# Designing a minibinder for a DUF6894 family protein

Target, a DUF6894 family protein from Chelativorans sp.: MPFYRFHLKPDQKLPHCMDEEVLLPNTEAALKEATRTCGEMIRDIDGLPLGCEWRMEVADEEGPIFAITVGAKQMRWASR

Starting design, an 81-residue minibinder: NSEGEKVEFSVTLEYGGNTVVLVVPFDVSKSISEIAEASLELFYALVLAAKKEGEKVYEVEIDVEDPEELIELARELLKKQ

The two are predicted to dock like this:
Amino acid sequence: MPFYRFHLKPDQKLPHCMDEEVLLPNTEAALKEATRTCGEMIRDIDGLPLGCEWRMEVADEEGPIFAITVGAKQMRWASR
Amino acid sequence: NSEGEKVEFSVTLEYGGNTVVLVVPFDVSKSISEIAEASLELFYALVLAAKKEGEKVYEVEIDVEDPEELIELARELLKKQ
Repeated sequence: MPFYRFHLKPDQKLPHCMDEEVLLPNTEAALKEATRTCGEMIRDIDGLPLGCEWRMEVADEEGPIFAITVGAKQMRWASR
Repeated sequence: NSEGEKVEFSVTLEYGGNTVVLVVPFDVSKSISEIAEASLELFYALVLAAKKEGEKVYEVEIDVEDPEELIELARELLKKQ
């Protein structure tokens, strides 16, 4: 069962960081775990600050596999 | 006079030169935590669908009133997998 490394790159508005290794059966499982973890962390801080961008990088023993970036920004429809 | 300020939640996957993007605009009165969690469930389902179709760039924008609609879409997509 391969190791997957989950690295959360902090943003200036979100100082949380993460660097963990997890045993998972395949990359699909790693993807599922990555998306679940992103949701859990957003819930734990009760939101995602506007203008913040949050990047989780996932690698296996051979190197980087994928990265997930989440963000929220305000749309100014009423600006006109 | 429109009072609806909107927030855009976005999630992007980069995988081996492939890109999957989900964009969810929603009213600022809604909980970003609930929208984000539901969006991430849908996002996972979209990534699986994009991998199956072999798309290099796959971008979806979903405008919903409630986060439950996102969860329902995710469930429907996962059933096709």

The site combines a strand edge with a helix face. The binder's first strand pairs with the target backbone from A67 to M75. Its first helix lies along the target helix that carries E28, L31, I42 and R43, and reaches the following loop at G47 and L48.

All structures and binding outcomes here are computational estimates, and none has been measured. Each candidate is made from the working design, the best so far, and is compared with it. Mutations are always in the binder.

## 1. V7I/S33A

Problem: What happens when V7I/S33A enlarges a strand residue and removes a hydroxyl from the helix?

Solution: The pair is predicted to be harmless but no better, and is not kept. Binder I7 rests against target L50, as valine does. A33 gives up serine's hydrogen bond to the backbone of target G47 and only grazes target I42, which suggests that this bond is dispensable.

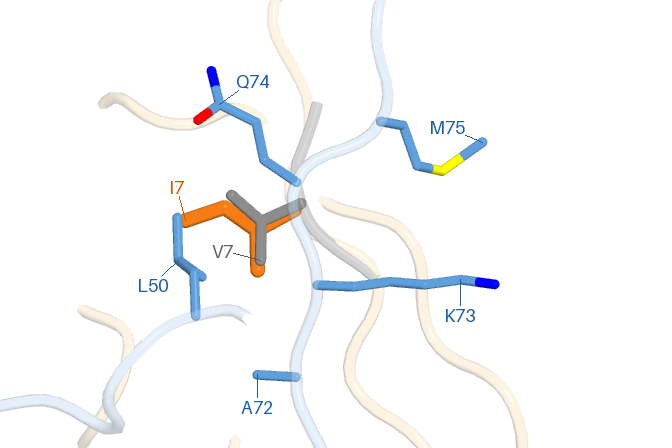
V7I beside target L50, A72 and K73, with the old side chain gray, the new one orange and target residues blue. These views use one predicted model apiece and draw its polar contacts as dashes; only those that persist from model to model count as bonds in the text.

## 2. E8D/E37Y/L48I

Problem: How does the design fare with E8D/E37Y/L48I?

Solution: This candidate is predicted to be harmful and is dropped. On the binder strand, the shorter D8 keeps its backbone bond to target K73 but loses the salt bridge and the packing against target K73 and M75. On the helix, Y37 touches target R43 without pairing with its charge, while I48 still meets target E28. Losing two salt bridges is a plausible cause.

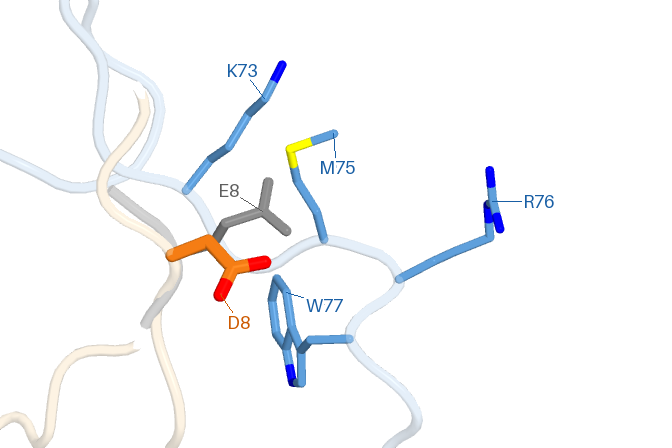
E8D with target K73, M75 and W77.

## 3. E8Y/I32L/L40Y

Problem: E8Y/I32L/L40Y changes one strand position and two helix positions. What follows?

Solution: The set is predicted to be very harmful and is discarded. No reliable binding arrangement emerges, so the new contacts are unknown. In the working design, E8 pairs with target K73, I32 meets target G47 and L48, and L40 lies against target C38. A bulky tyrosine may crowd the interface, but no single mutation can be blamed.

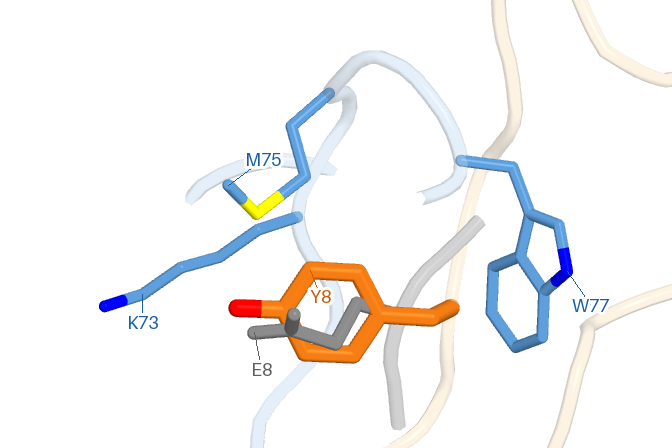
E8Y near target K73, M75 and W77.

## 4. S10D/T12S

Problem: What does S10D/T12S do in the middle of the pairing strand?

Solution: The predicted effect is neutral, and the working design stands. Binder positions 10 and 12 keep their hydrogen bonds to target G71 and T69, respectively. These bonds join backbone to backbone, which probably explains why other small polar side chains serve about as well.

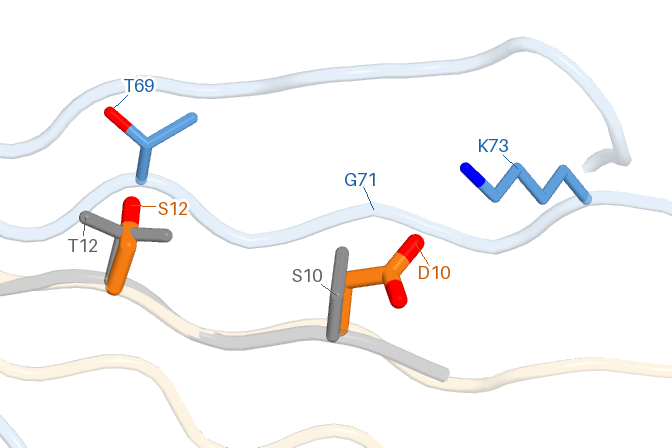
S10D/T12S opposite target T69, G71 and K73.

## 5. E8W/F9L

Problem: E8W/F9L adds one aromatic side chain to the strand and removes another. How does the trade turn out?

Solution: It is predicted to be very harmful and is rejected. Binder W8 keeps the backbone bond to target K73 and touches target M75, but cannot form the salt bridge. Where F9 sits against target I42 and V70, the smaller L9 only brushes target L48, V70 and G71. Both the lost charge pair and the looser hydrophobic fit may contribute.

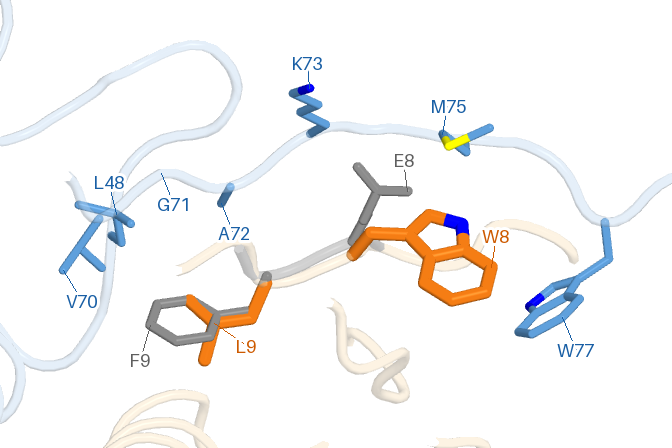
E8W/F9L with target L48, V70, K73 and M75.

## 6. S33V/K51R

Problem: What comes of S33V/K51R, at opposite ends of the first helix?

Solution: These mutations are predicted to be helpful, and both enter the working design. Binder V33 exchanges a hydrogen bond to target G47 for packing against target R43 and D46. R51 lightly touches target L31, whereas lysine has no steady contact, and binder L13 now meets L31 too. Valine's added nonpolar surface may explain the gain, though neither mutation is tested alone.

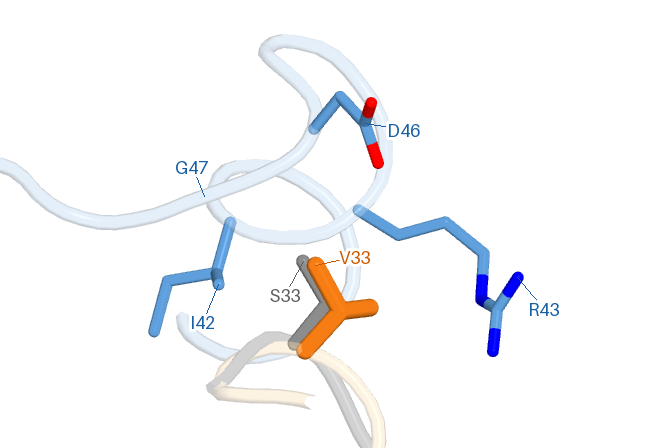
S33V among target I42, R43, D46 and G47.

## 7. S2P/Y15I/I32F

Problem: How does S2P/Y15I/I32F, spanning loop, strand and helix, affect the design?

Solution: The combination is predicted to be helpful and becomes the working design. Binder F32 retains isoleucine's contacts with target G47 and L48 and adds target I42 and A72. I15 keeps target F66 but loses tyrosine's contacts with target T27 and I65, while position 2 has no steady partner before or after. The ring at 32, bridging the target's helix, loop and strand, is a plausible but unisolated source of the gain.

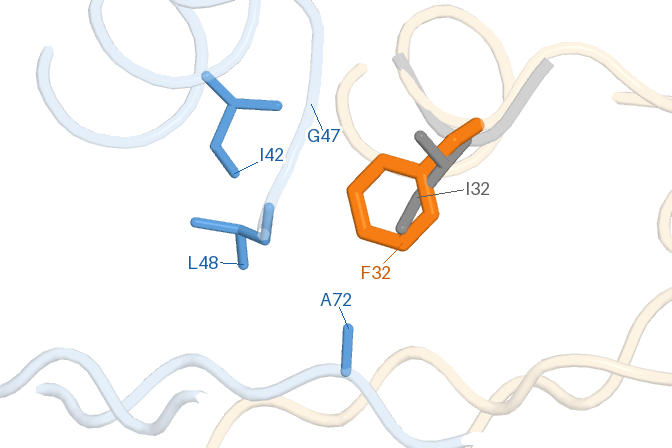
I32F with target I42, G47, L48 and A72.

## 8. S10T/Y44F/D66S

Problem: What is the effect of S10T/Y44F/D66S?

Solution: It is predicted to be harmless, with no gain to carry forward. Binder T10 preserves the backbone bond to target G71, and loop position 66 remains without a steady contact. F44 lies against target L31 and K32, as tyrosine does, and also meets target E28. The tyrosine hydroxyl therefore seems unnecessary.

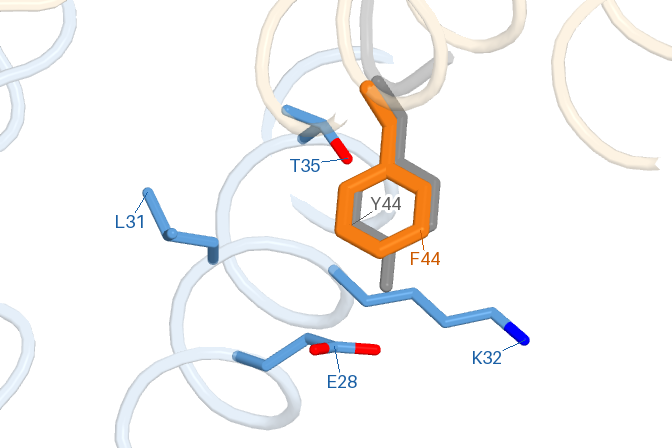
Y44F beside target E28, L31, K32 and T35.

## 9. N1Y/S10Y/L48H

Problem: N1Y/S10Y/L48H introduces rings that can form hydrogen bonds. What is the result?

Solution: The result is predicted to be very harmful, and none is kept. Binder N1 only skims target A78, whereas Y1 bonds to the backbone of target L48 and touches target L50. Y10 keeps its backbone pairing, bonds to target E53 and lies along target G71 to K73. Binder H48 replaces packing against target E28 with a hydrogen bond. These mostly added contacts do not explain the decline.

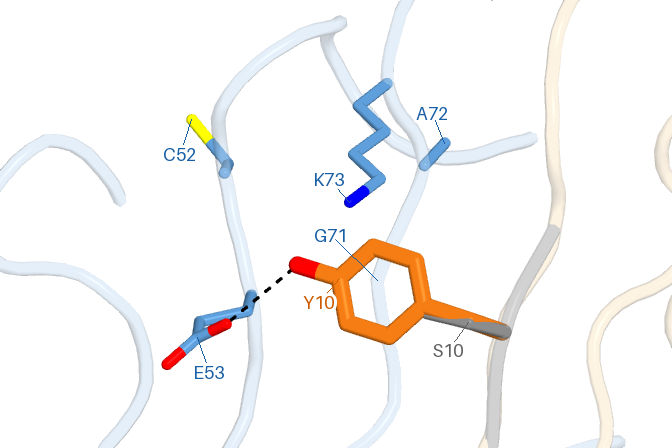
S10Y with target E53, G71, A72 and K73.

## 10. F9L/K30A

Problem: What happens with F9L/K30A, one mutation in the strand and one in a loop?

Solution: The pair is predicted to be harmful and is set aside. Binder L9 loses phenylalanine's contact with target I42 and barely reaches target V70 and G71. Position 30 has no steady contact in either form, so the likelier cause is that leucine underfills the space between the target's helix and strand.

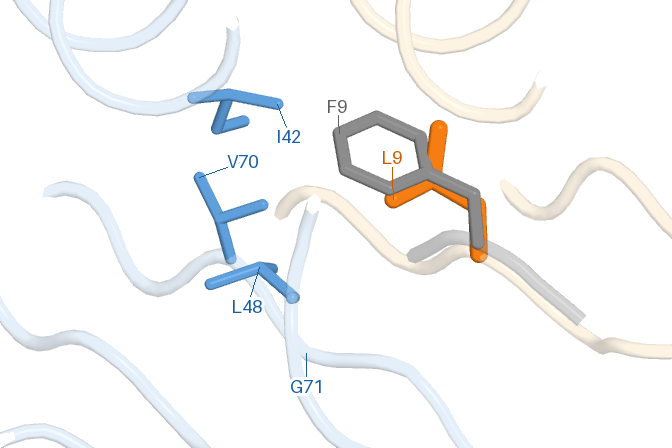
F9L among target I42, L48, V70 and G71.

## 11. S10T/P25I/I71L

Problem: How does S10T/P25I/I71L compare with the working design?

Solution: Predicted to be harmless, it ranks about level and is not adopted. Binder T10 holds the backbone bond to target G71, and position 71 in the binder's second helix stays off the interface. On the second strand, I25 gains a contact with target M75, without evident benefit.

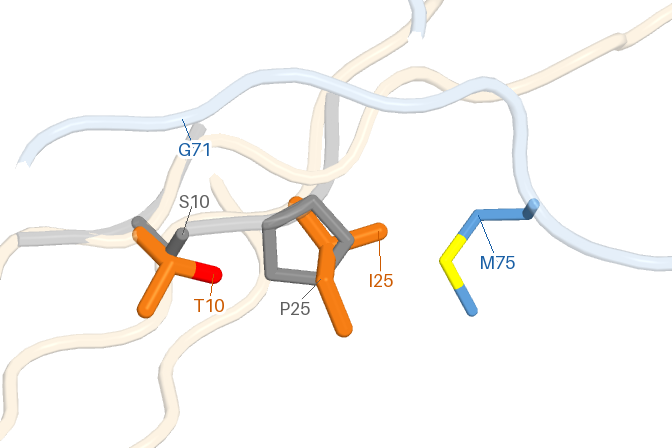
S10T/P25I with target G71 and M75.

## 12. F32P/E37F/R51N

Problem: F32P/E37F/R51N falls entirely within the first helix. What does it do?

Solution: This set is predicted to be harmful, so the working design stays. Of the target residues that F32 touches, P32 retains only L48. Binder F37 lies against target G39 and R43 but forfeits the salt bridge, and N51 loses arginine's contact with target L31. Any of these losses could matter, as could proline's constraint on the backbone.

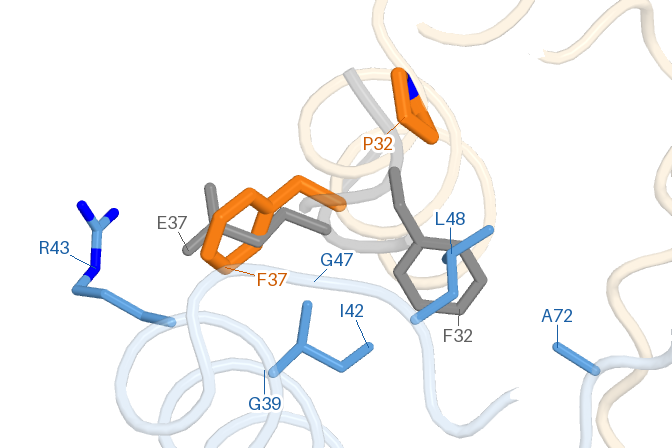
F32P/E37F with target G39, I42, R43 and L48.

## 13. E34D/Y44F

Problem: What results from the conservative helix pair E34D/Y44F?

Solution: The prediction is neutral, and neither mutation is retained. Binder D34 forms a salt bridge with target R43, where E34 has no steady contact, and F44 keeps tyrosine's packing against target L31 and K32. Since binder E37 already pairs with that arginine, a second acid may add little.

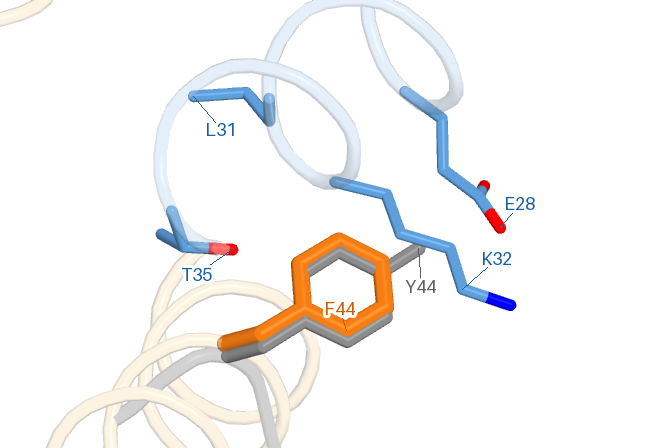
Y44F near target E28, L31, K32 and T35.

## 14. V7I/P25I/E34D

Problem: What happens when V7I/P25I/E34D brings earlier mutations together?

Solution: Together they are predicted to be harmless, leaving the working design unchanged. Binder D34 again pairs with target R43. I7 only grazes target L50 and K73, while valine packs against L50, and I25 finds no steady partner this time. The extra salt bridge again comes without a net gain.

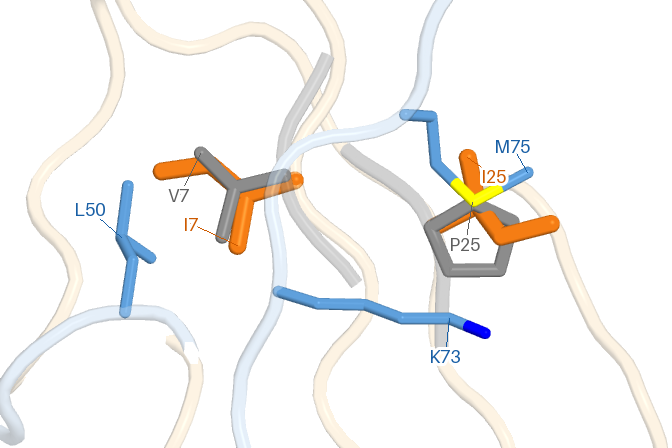
V7I/P25I with target L50, K73 and M75.

## 15. F9H/L48M

Problem: How does the design respond to F9H/L48M?

Solution: The candidate is predicted to be very harmful and is discarded. Its placement on the target is too uncertain to assign contacts. Histidine is smaller and more polar than binder F9, so it probably suits the nonpolar target I42 and V70 poorly. Replacing binder L48, which rests on target E28, may also contribute.

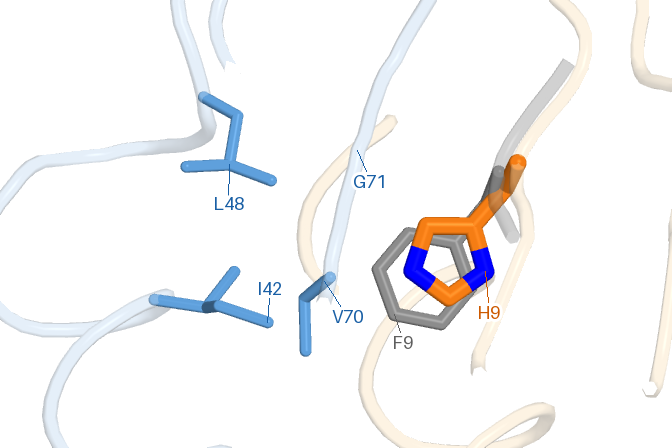
F9H near target I42, L48, V70 and G71.

## 16. E3K/F9M

Problem: E3K/F9M reverses a loop charge and puts a flexible side chain in the strand. What follows?

Solution: The change is predicted to be harmful and is not kept. Binder K3 loses only a glancing contact with target W77. M9 no longer reaches target I42 and just brushes target V70, G71 and A72. As with leucine, hydrophobic character alone seems unable to replace phenylalanine's broad ring.

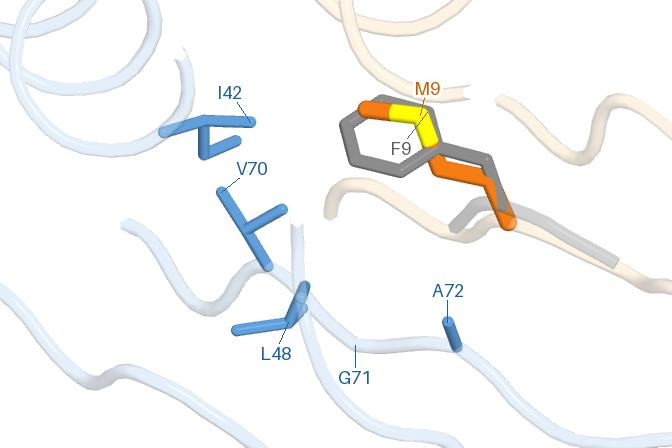
F9M among target I42, V70, G71 and A72.

## 17. E3N/E14D

Problem: What is the effect of replacing two glutamates in E3N/E14D?

Solution: The swap is predicted to be harmless, but is not carried forward. Binder N3 gives up the faint touch on target W77. D14 preserves both the salt bridge to target R55 and the backbone bond to target A67. Unlike the aspartate tried at position 8, this shorter acid still reaches its partner.

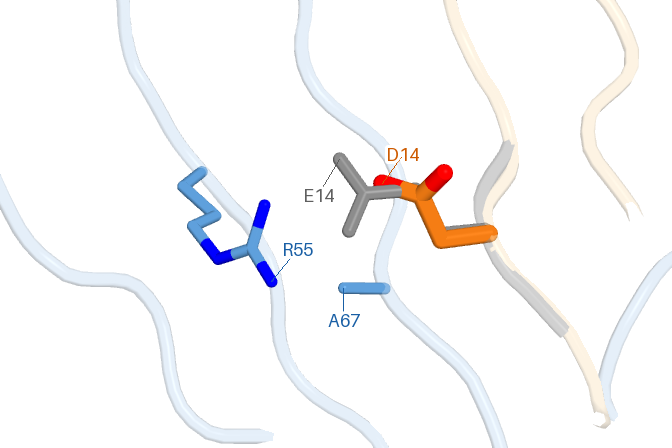
E14D with target R55 and A67.

## 18. G4Y/E5T

Problem: What does G4Y/E5T do in the loop before the first strand?

Solution: Its predicted effect is neutral, and the working design remains. Binder Y4 settles against target Q74 and R76, whereas glycine only skims target W77. T5 loses glutamate's hydrogen bond to target Q74 and its contact with target W77. The gain and loss may cancel, or this loop may contribute little.

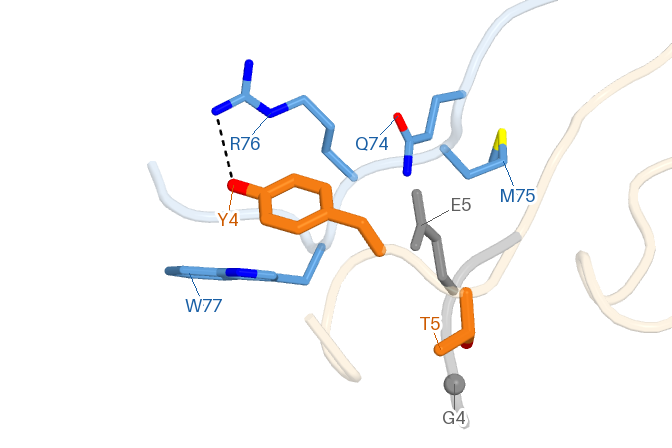
G4Y/E5T beside target Q74, R76 and W77, with the old binder laid onto the new pose.

## 19. V11W/L13F/P25M

Problem: How does V11W/L13F/P25M, which enlarges three strand residues, turn out?

Solution: It is predicted to be harmful and is rejected. Binder W11 adds target C38, I42 and I68 to valine's contact with V70. F13 keeps target L31 and F66, and M25 gains target M75. Meanwhile, binder L40 shifts from target C38 to T35, and binder E37 loses its packing against target R43. The larger side chains may be displacing the binder helix.

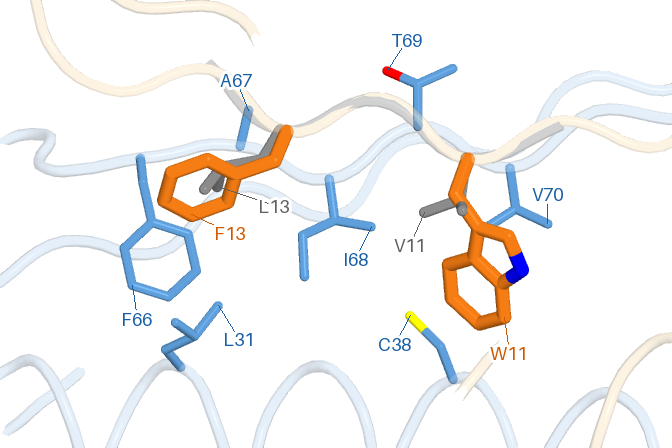
V11W/L13F with target L31, C38, F66, I68 and V70.

## The best design and what the target favors

Candidate 7 is the best overall. It differs from the start by S2P/Y15I/I32F/S33V/K51R and is predicted to bind better, with a confidently modelled interface.

Final sequence: NPEGEKVEFSVTLEIGGNTVVLVVPFDVSKSFVEIAEASLELFYALVLAARKEGEKVYEVEIDVEDPEELIELARELLKKQ

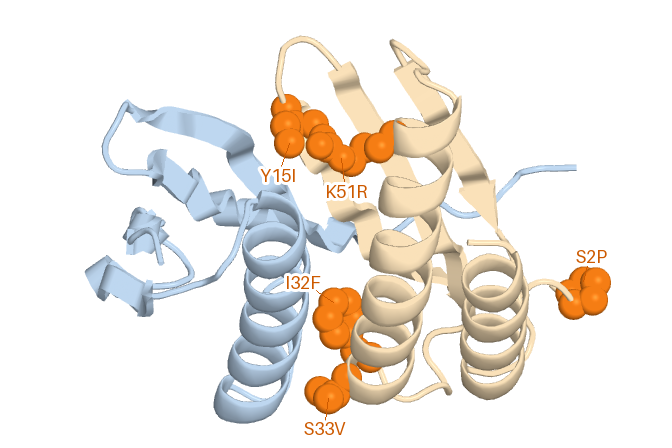
The whole final complex, with the target pale blue, the binder pale orange and side chains that differ from the start as orange spheres.

The predictions favor a binder strand whose positions 6, 8, 10, 12 and 14 pair with the target backbone. Small polar side chains suit 10 and 12, glutamate at 8 reaches target K73, and either acid at 14 reaches target R55. The clearest preference is phenylalanine at 9, against target I42 and V70. Every candidate that replaces it fares worse, although each also carries another mutation.

On the binder helix, the favored design has an aromatic ring at 32, valine at 33 and glutamate at 37, together covering the region around target I42, R43 and L48. Tyrosine or phenylalanine serves at 44. Binder P2, I15 and R51 arrive alongside F32 or V33, so their individual value is unresolved.

The predictions disfavor combinations that remove the salt bridges at binder positions 8 and 37, put proline at 32, replace leucine at 48, or place large rings at 10, 11 or 40. Extra contacts alone are a poor guide: the candidates predicted to be helpful add nonpolar packing near the start of the binder helix while preserving the strand pairing and F9.